# Fitting a helical minibinder to a Bacillus DUF2188 domain

The site on this DUF2188 domain-containing protein from Bacillus poses a problem of mixed chemistry. A loop rich in alanine and proline offers small nonpolar surfaces, the adjoining strand offers backbone hydrogen bonding, and a nearby helix places methionine among charged side chains. A binder has to accommodate all of these at once.

Target sequence, which may be one domain of the protein: MIKEYAVVPNKDENLWLVKLEDAAPAAQFGSRTAAVEEAEKMAKENKPSKVTVMDDNHEVIDEKLFQ

Starting minibinder, 92 residues: SRERVNKVRELAQKIVDLLVNVKGISKKDAKEVRKLAKEIMELVEKGGPGMSEEVAKKVEEIMDIAGENATDEVNDARNEIYLTLIRMEAAQ

In silico complex, binder last:
């Protein structure tokens, strides 16, 4: 099964979350760049995996597969 | 994942140490923080379904108690707990 990490905006525009699928824990970052960096790090550690990045409108703007 | 369990326990203790040594937190609040941290440590040691959700809930209860005493270092420790829980979930 492919592990799906998501980078999503917090309702408080200043925070970006890293989540695994629908799991409850959400790590918080001050920028999208920092969140993406951590999500990709985790994705590389546990392949096969995918990172999906959303913009401020919760629309997917990037998707990267790690295998 | 013995290593990750130990990391969560260490981070929970770090949050206790950071908050309890701050003069702005009452003895009653310090006692509650220590109790919640102990519960976090027990939950992660036991594991099982819903562990991550229960741990996150108790971490947030600690943060509510901390209020303005939650320094950057406390918030970093909280974030590290969440990253560790995510890694534990990913490994299953």
């Amino acid at each position: 099964m492919i592990k799906e990490y998501a980078v999503v905006p917090n309702k408080d525009e200043n925070l970006w979350l890293v989540k695994l699928e629908d799991a409850a824990p959400a790590a918080q970052f001050g920028s999208r760049t920092a969140a993406v960096e951590e999500a990709e790090k985790m994705a590389k550690e546990n392949k096969p995996s995918k990172v999906t990045v959303m913009d401020d409108n919760h629309e997917v703007i990037d998707e990267k597969l790690f295998q | 994942s013995r290593e990750r369990v130990n990391k969560v326990r260490e981070l929970a203790q770090k949050i206790v140490d950071l908050l309890v040594n701050v003069k702005g937190i009452s003895k009653k609040d310090a006692k509650e923080v220590r109790k919640l941290a102990k519960e976090i440590m027990e939950l992660v040691e036991k594991g099982g379904p819903g562990m991550s959700e229960e741990v996150a809930k108790k971490v947030e209860e600690i943060m509510d108690i901390a209020g303005e005493n939650a320094t950057d270092e406390v918030n970093d420790a909280r974030n590290e707990i969440y990253l560790t829980l995510i890694r534990m979930e990913a490994a299953q």

All structures and binding effects here are predicted by computation, and none is an experimental measurement.

The starting binder meets the target mainly through helix 4, while helix 3 touches the target loop at Ala24 and Pro25. Every mutation is in the binder. Each round is built on the best design so far, called the template, and compared with it.

## Round 1: Arg78Leu and Tyr82Phe

With Arg78Leu and Tyr82Phe, the design is predicted to bind much more tightly. Arg78 only grazes target Gln28, and Leu78 makes no lasting target contact. Phe82 lies against target Pro25, Ala26 and Ala27, just as tyrosine does, while binder Glu89 gains a contact with target Ala23. These modest changes do not explain so large a gain, and this round cannot separate the mutations. Both enter the template.

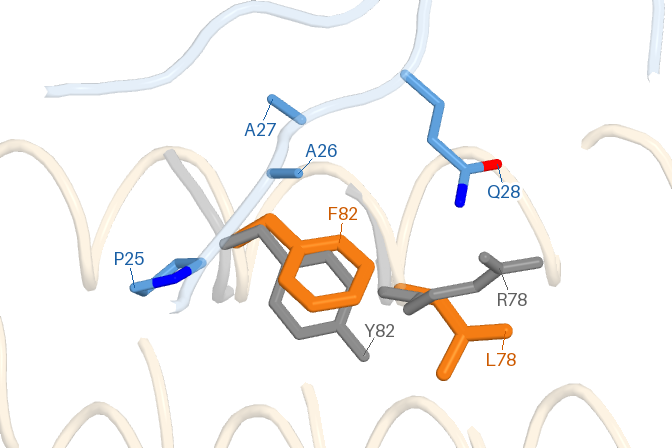
Tyr82Phe and Arg78Leu near target Pro25, Ala26, Ala27 and Gln28, with old side chains in gray, new ones in orange and target residues in blue. Each close-up shows one of several predicted models, with close polar atoms joined by dashes; the description keeps to bonds found in a majority of the models.

## Round 2: Ser52Leu and Leu83Arg

Together, Ser52Leu and Leu83Arg are predicted to be severely damaging. In the template, Ser52 touches target Pro25, and Leu83 rests against target Ala27, Phe29, Glu38 and Met42. The variant cannot be placed reliably on the target. Putting a charge into the largely nonpolar surroundings of position 83 is a plausible cause, though added bulk at 52 may also matter. Neither mutation is kept.

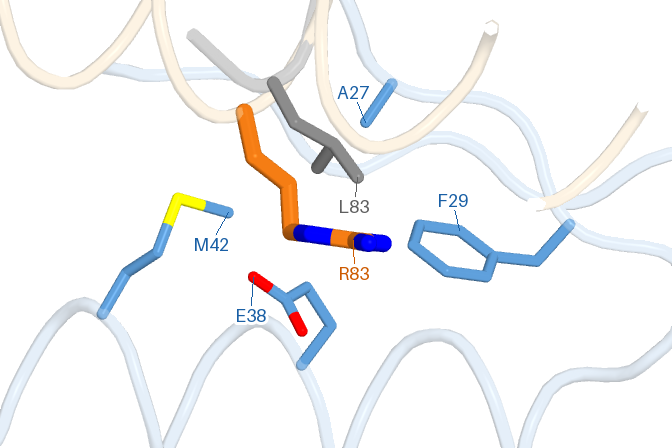
Leu83Arg with target Ala27, Phe29, Glu38 and Met42.

## Round 3: Arg87Trp and Ala90Asp

Arg87Trp with Ala90Asp gives a far poorer predicted binder. Arg87 forms salt bridges with target Glu38 and Glu45, and the backbone of Ala90 hydrogen-bonds to target Asn46. No dependable arrangement emerges for the variant. Removing a positive charge and adding a negative one probably suits this acidic patch badly, and the template stays as it is.

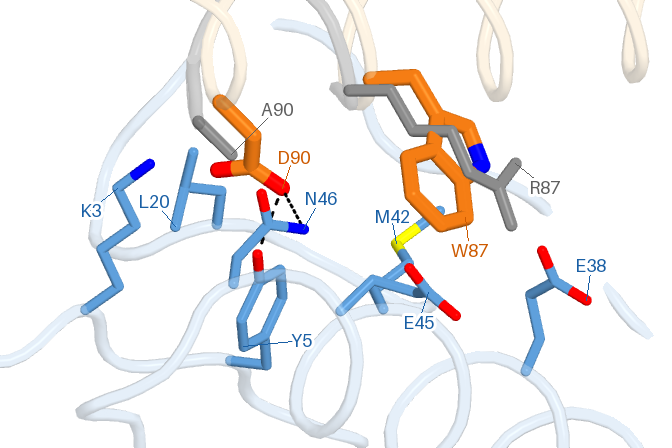
Arg87Trp and Ala90Asp with target residues including Glu38, Met42, Glu45 and Asn46.

## Round 4: Ala56Lys

With Ala56Lys, the modelled interaction gets much weaker. In the template, this helix 3 alanine sits against target Pro25, whereas lysine touches target Ala24 instead. A methyl group seems to fit beside the proline ring in a way that a long, charged side chain cannot. Alanine stays.

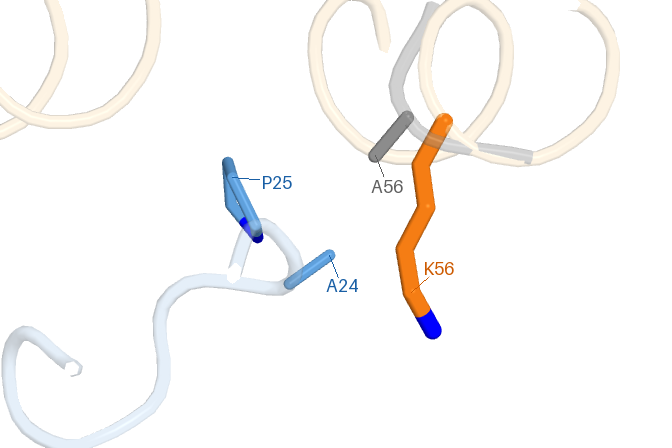
Ala56Lys beside target Ala24 and Pro25.

## Round 5: Ile86Met

The Ile86Met variant is predicted to bind much more weakly. Ile86, on helix 4, spans target Pro25 and Met42. Methionine keeps both and also reaches target Val18, Lys19 and Leu20, while binder Glu89 loses target Ala23. Wider reach need not mean better fit: the branched, less flexible isoleucine may seat the helix more effectively. It remains in the template.

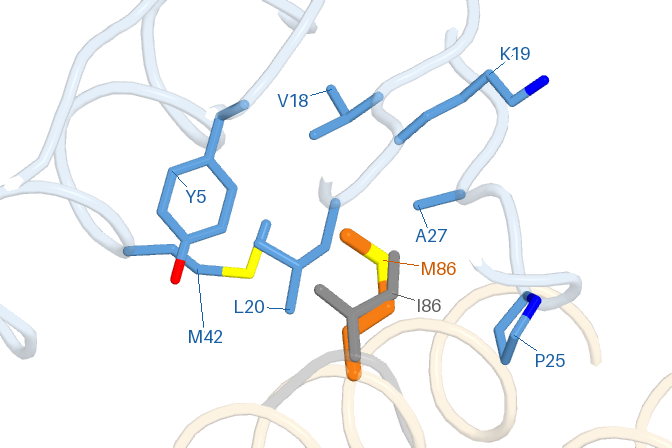
Ile86Met among target residues including Val18, Lys19, Leu20, Pro25 and Met42.

## Round 6: Glu89Asn

Glu89Asn is predicted to be tolerated, with little change either way. The glutamate's contact with target Ala23 gives way to glancing contacts with target Leu20, Ala24 and Pro25, and binder Glu53 loses target Ala24. These lost contacts appear to contribute little. The template keeps Glu89.

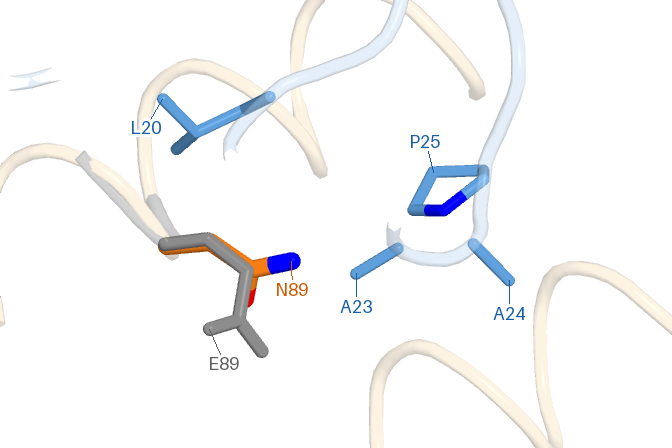
Glu89Asn with target Leu20, Ala23, Ala24 and Pro25.

## Round 7: Ser52Arg and Ala56Lys

Combining Ser52Arg and Ala56Lys makes a much poorer predicted binder. Two small residues that touch target Pro25 become long and positively charged, and the complex no longer has a well-defined geometry. Ala56Lys alone carries a heavy predicted cost, so this result says little about Ser52Arg. Both are discarded.

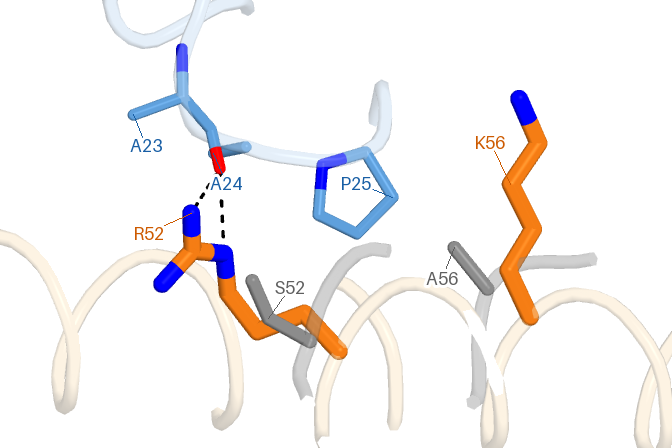
Ser52Arg and Ala56Lys beside target Ala23, Ala24 and Pro25.

## Round 8: Phe82Arg

Phe82Arg is predicted to be advantageous. Phenylalanine covers target Pro25, Ala26 and Ala27, while arginine shifts toward the strand, covering target Ala26, Ala27 and Gln28. No salt bridge appears. The arginine's methylene groups may lie along this shallow surface while the charged tip stays hydrated. Arg82 joins Leu78 in the template.

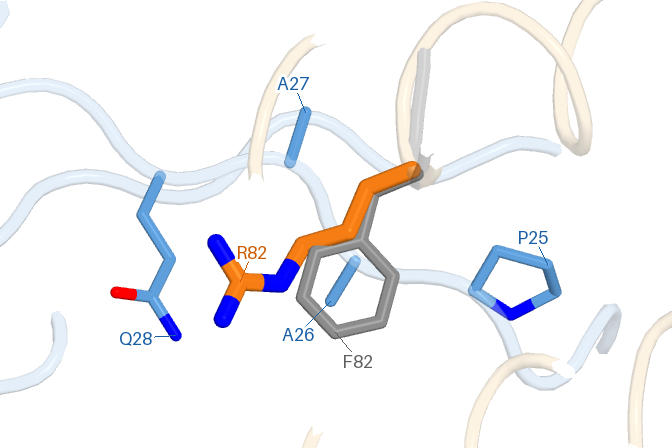
Phe82Arg with target Pro25, Ala26, Ala27 and Gln28.

## Round 9: Leu78Arg

With Leu78Arg, which restores the starting residue, the modelled interaction gets much weaker. Leucine has no steady partner on the target, whereas arginine hydrogen-bonds to target Gln28. Binder Ile86 gains target Ala26, but binder Arg82 loses its contact with Gln28.

The two arginines, one helical turn apart, may repel each other or compete for the same glutamine. Leucine is thus favored at 78, at least alongside Arg82, and is retained. A new hydrogen bond has to be weighed against what it displaces.

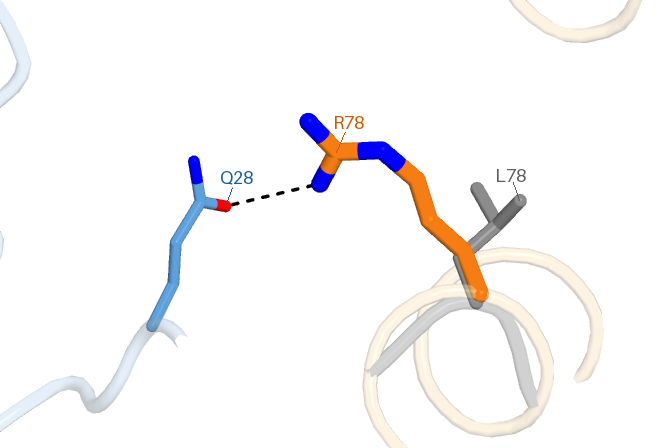
Leu78Arg near target Gln28.

## Round 10: Arg87His and Ala90Thr

The design carrying Arg87His and Ala90Thr is predicted to bind far more weakly. His87 still touches target Met42 but lacks the salt bridges to target Glu38 and Glu45. Thr90 contacts target Lys3 and Asn46 and hydrogen-bonds to target Tyr5, replacing the backbone bond to Asn46. Binder Leu83 also loses target Phe29. The missing charge pairs are a likely cause, although the threonine may share responsibility. The template is unchanged.

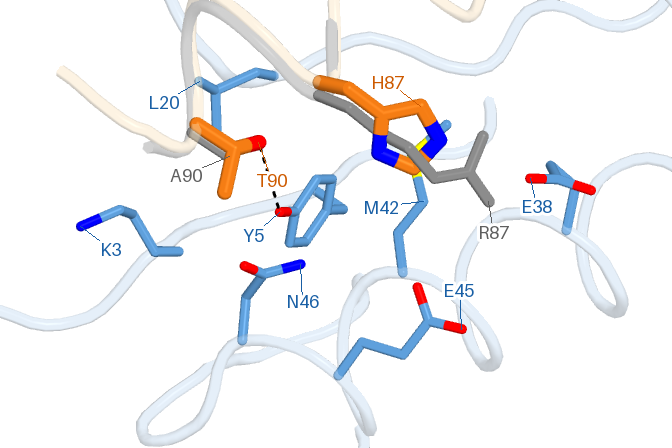
Ala90Thr and Arg87His with target residues including Lys3, Tyr5, Glu38, Met42, Glu45 and Asn46.

## Round 11: Leu83Met

Leu83Met leaves the modelled interaction about as strong as before. Methionine keeps target Phe29, Glu38 and Met42 and gives up target Ala27. This patch appears to accept another nonpolar side chain of similar size, unlike position 86, where methionine fares badly. Leu83 stays.

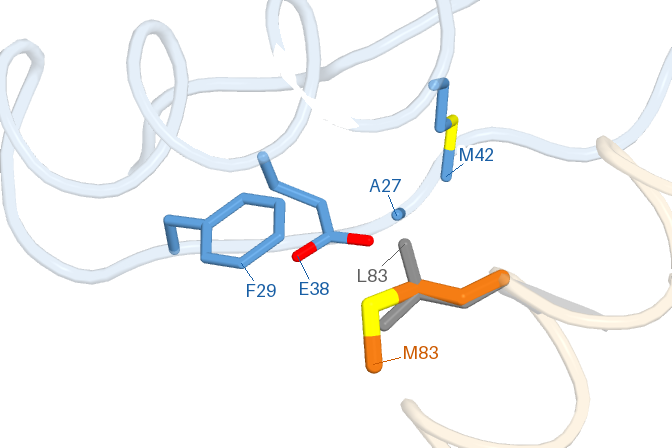
Leu83Met with target Ala27, Phe29, Glu38 and Met42.

## Round 12: Met63Ile and Arg87Thr

Met63Ile plus Arg87Thr is predicted to be highly damaging. Met63, on helix 3, only brushes target Gln28, whereas Arg87 pairs with target Glu38 and Glu45. The variant's position on the target is uncertain, but a short, neutral threonine cannot supply those salt bridges. This echoes rounds 3 and 10, though each also changes a second residue. Neither mutation carries forward.

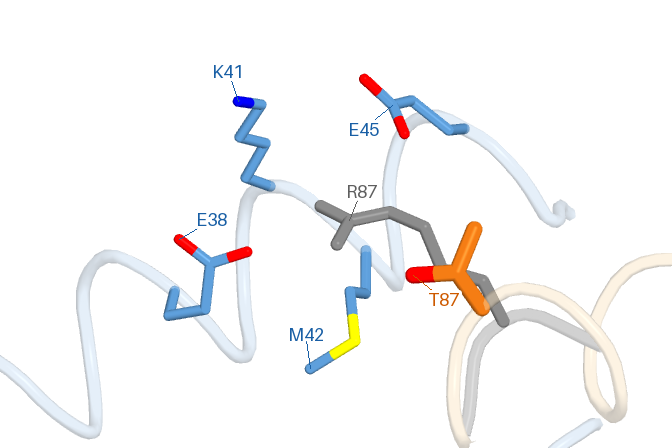
Arg87Thr with target Glu38, Lys41, Met42 and Glu45.

## Round 13: Ser52Arg

On its own, Ser52Arg yields a poorer predicted binder. Serine rests on target Pro25, while arginine merely skims target Ala24. Other contacts shift too: binder Glu53 loses target Ala24, binder Arg82 trades target Ala26 for Pro25, and binder Glu89 gains target Leu20. The larger side chain may disturb how the loop sits against both helices. Serine is kept.

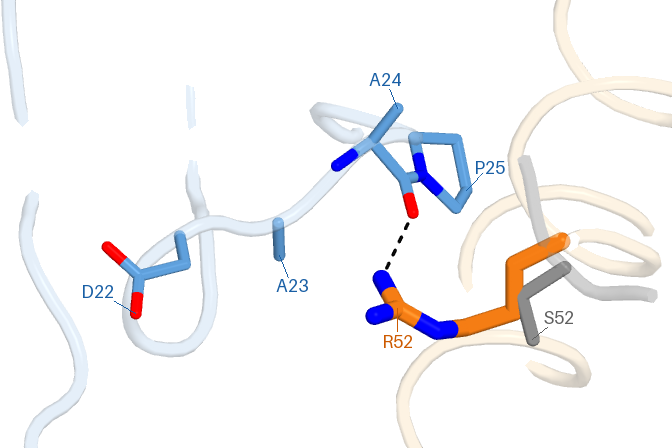
Ser52Arg beside target Asp22, Ala23, Ala24 and Pro25.

## Round 14: Glu53Gln

The Glu53Gln variant is predicted to bind about as tightly as the template. Both side chains touch target Ala24 from helix 3. Because glutamine keeps the shape and removes the charge, that charge seems dispensable. The template retains Glu53.

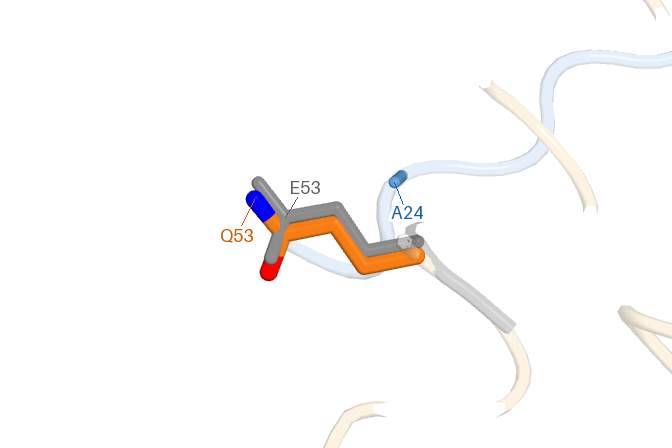
Glu53Gln beside target Ala24.

## Round 15: Asn79Ile

Asn79Ile makes the modelled interaction much weaker. Asn79, on helix 4, lies against target Ala27 and Gln28 and hydrogen-bonds to the Gln28 backbone. The variant has no trustworthy bound structure. Isoleucine's side chain cannot hydrogen-bond, so it may leave a polar group on the target strand without a partner, and its branching may also fit poorly. Asparagine remains.

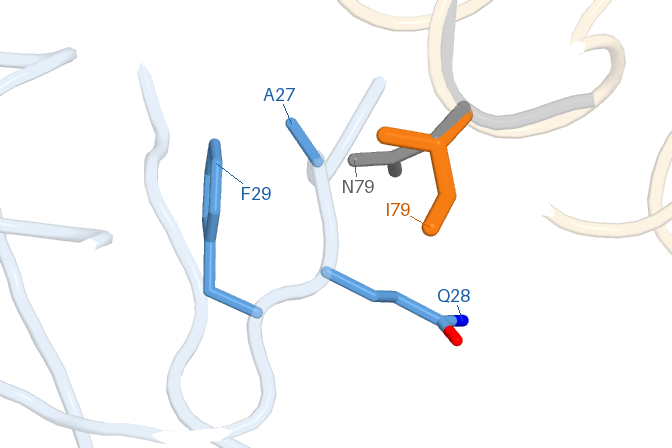
Asn79Ile, with the variant laid onto the earlier design's pose, beside target Ala27, Gln28 and Phe29.

## Round 16: Glu53Met

Glu53Met is predicted to be tolerated, with no clear gain or loss. Methionine touches target Ala24 as glutamate and glutamine do, suggesting that this contact depends little on the chemistry of the side chain's tip. The mutation is not adopted.

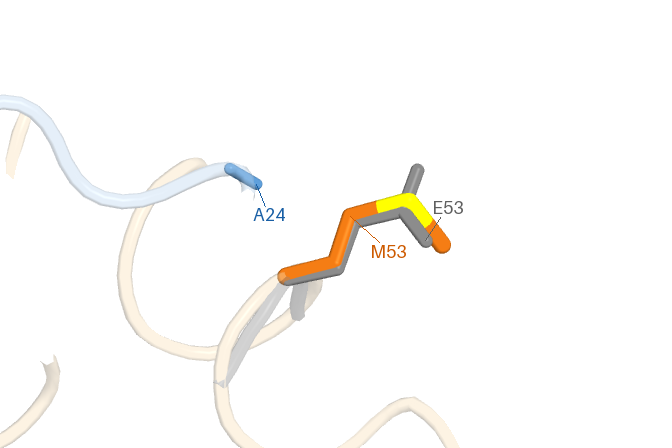
Glu53Met beside target Ala24.

## The final design

The best design is the template from round 8, which differs from the start by Arg78Leu and Tyr82Arg. It is predicted to bind much more tightly than the starting design, and its interface is modelled with confidence.

Final sequence: SRERVNKVRELAQKIVDLLVNVKGISKKDAKEVRKLAKEIMELVEKGGPGMSEEVAKKVEEIMDIAGENATDEVNDALNEIRLTLIRMEAAQ

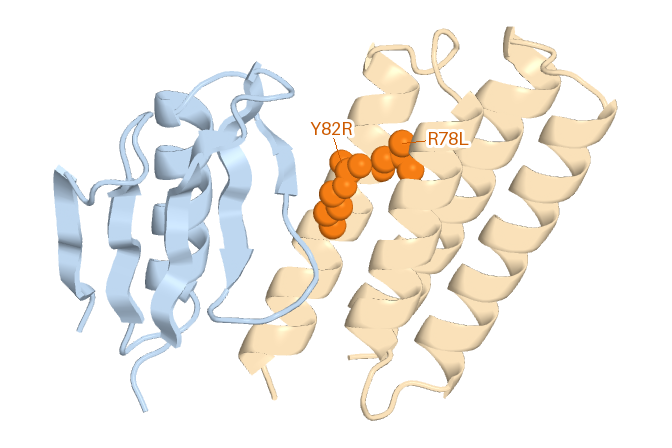
The whole final complex, with the target in pale blue, the binder in pale orange and the changed side chains, Leu78 and Arg82, as orange spheres.

## What this target wants from a binder

The predictions favor a nonpolar center on binder helix 4. Leucine or methionine at 83 meets target Phe29 and Met42, and isoleucine at 86 spans target Pro25, Ala27 and Met42. Binder Leu85 also touches target Pro25, though it is never varied.

Polar contacts flank this center. Binder Asn79 hydrogen-bonds to the target strand, binder Arg87 pairs with target Glu38 and Glu45, and the backbone of binder Ala90 bonds to target Asn46. Support for the last two comes only from paired mutations. Near target Gln28, the favored binder combination is arginine at 82 with leucine at 78.

On helix 3, the predictions favor small residues at 52 and 56, facing target Pro25. Binder positions 53 and 89 accept the substitutions tried. The changes to avoid are long, positive side chains at 52 or 56, arginine at 78 alongside Arg82, isoleucine at 79 and methionine at 86. With less certainty, the predictions also argue against introducing arginine at 83 or removing it from 87.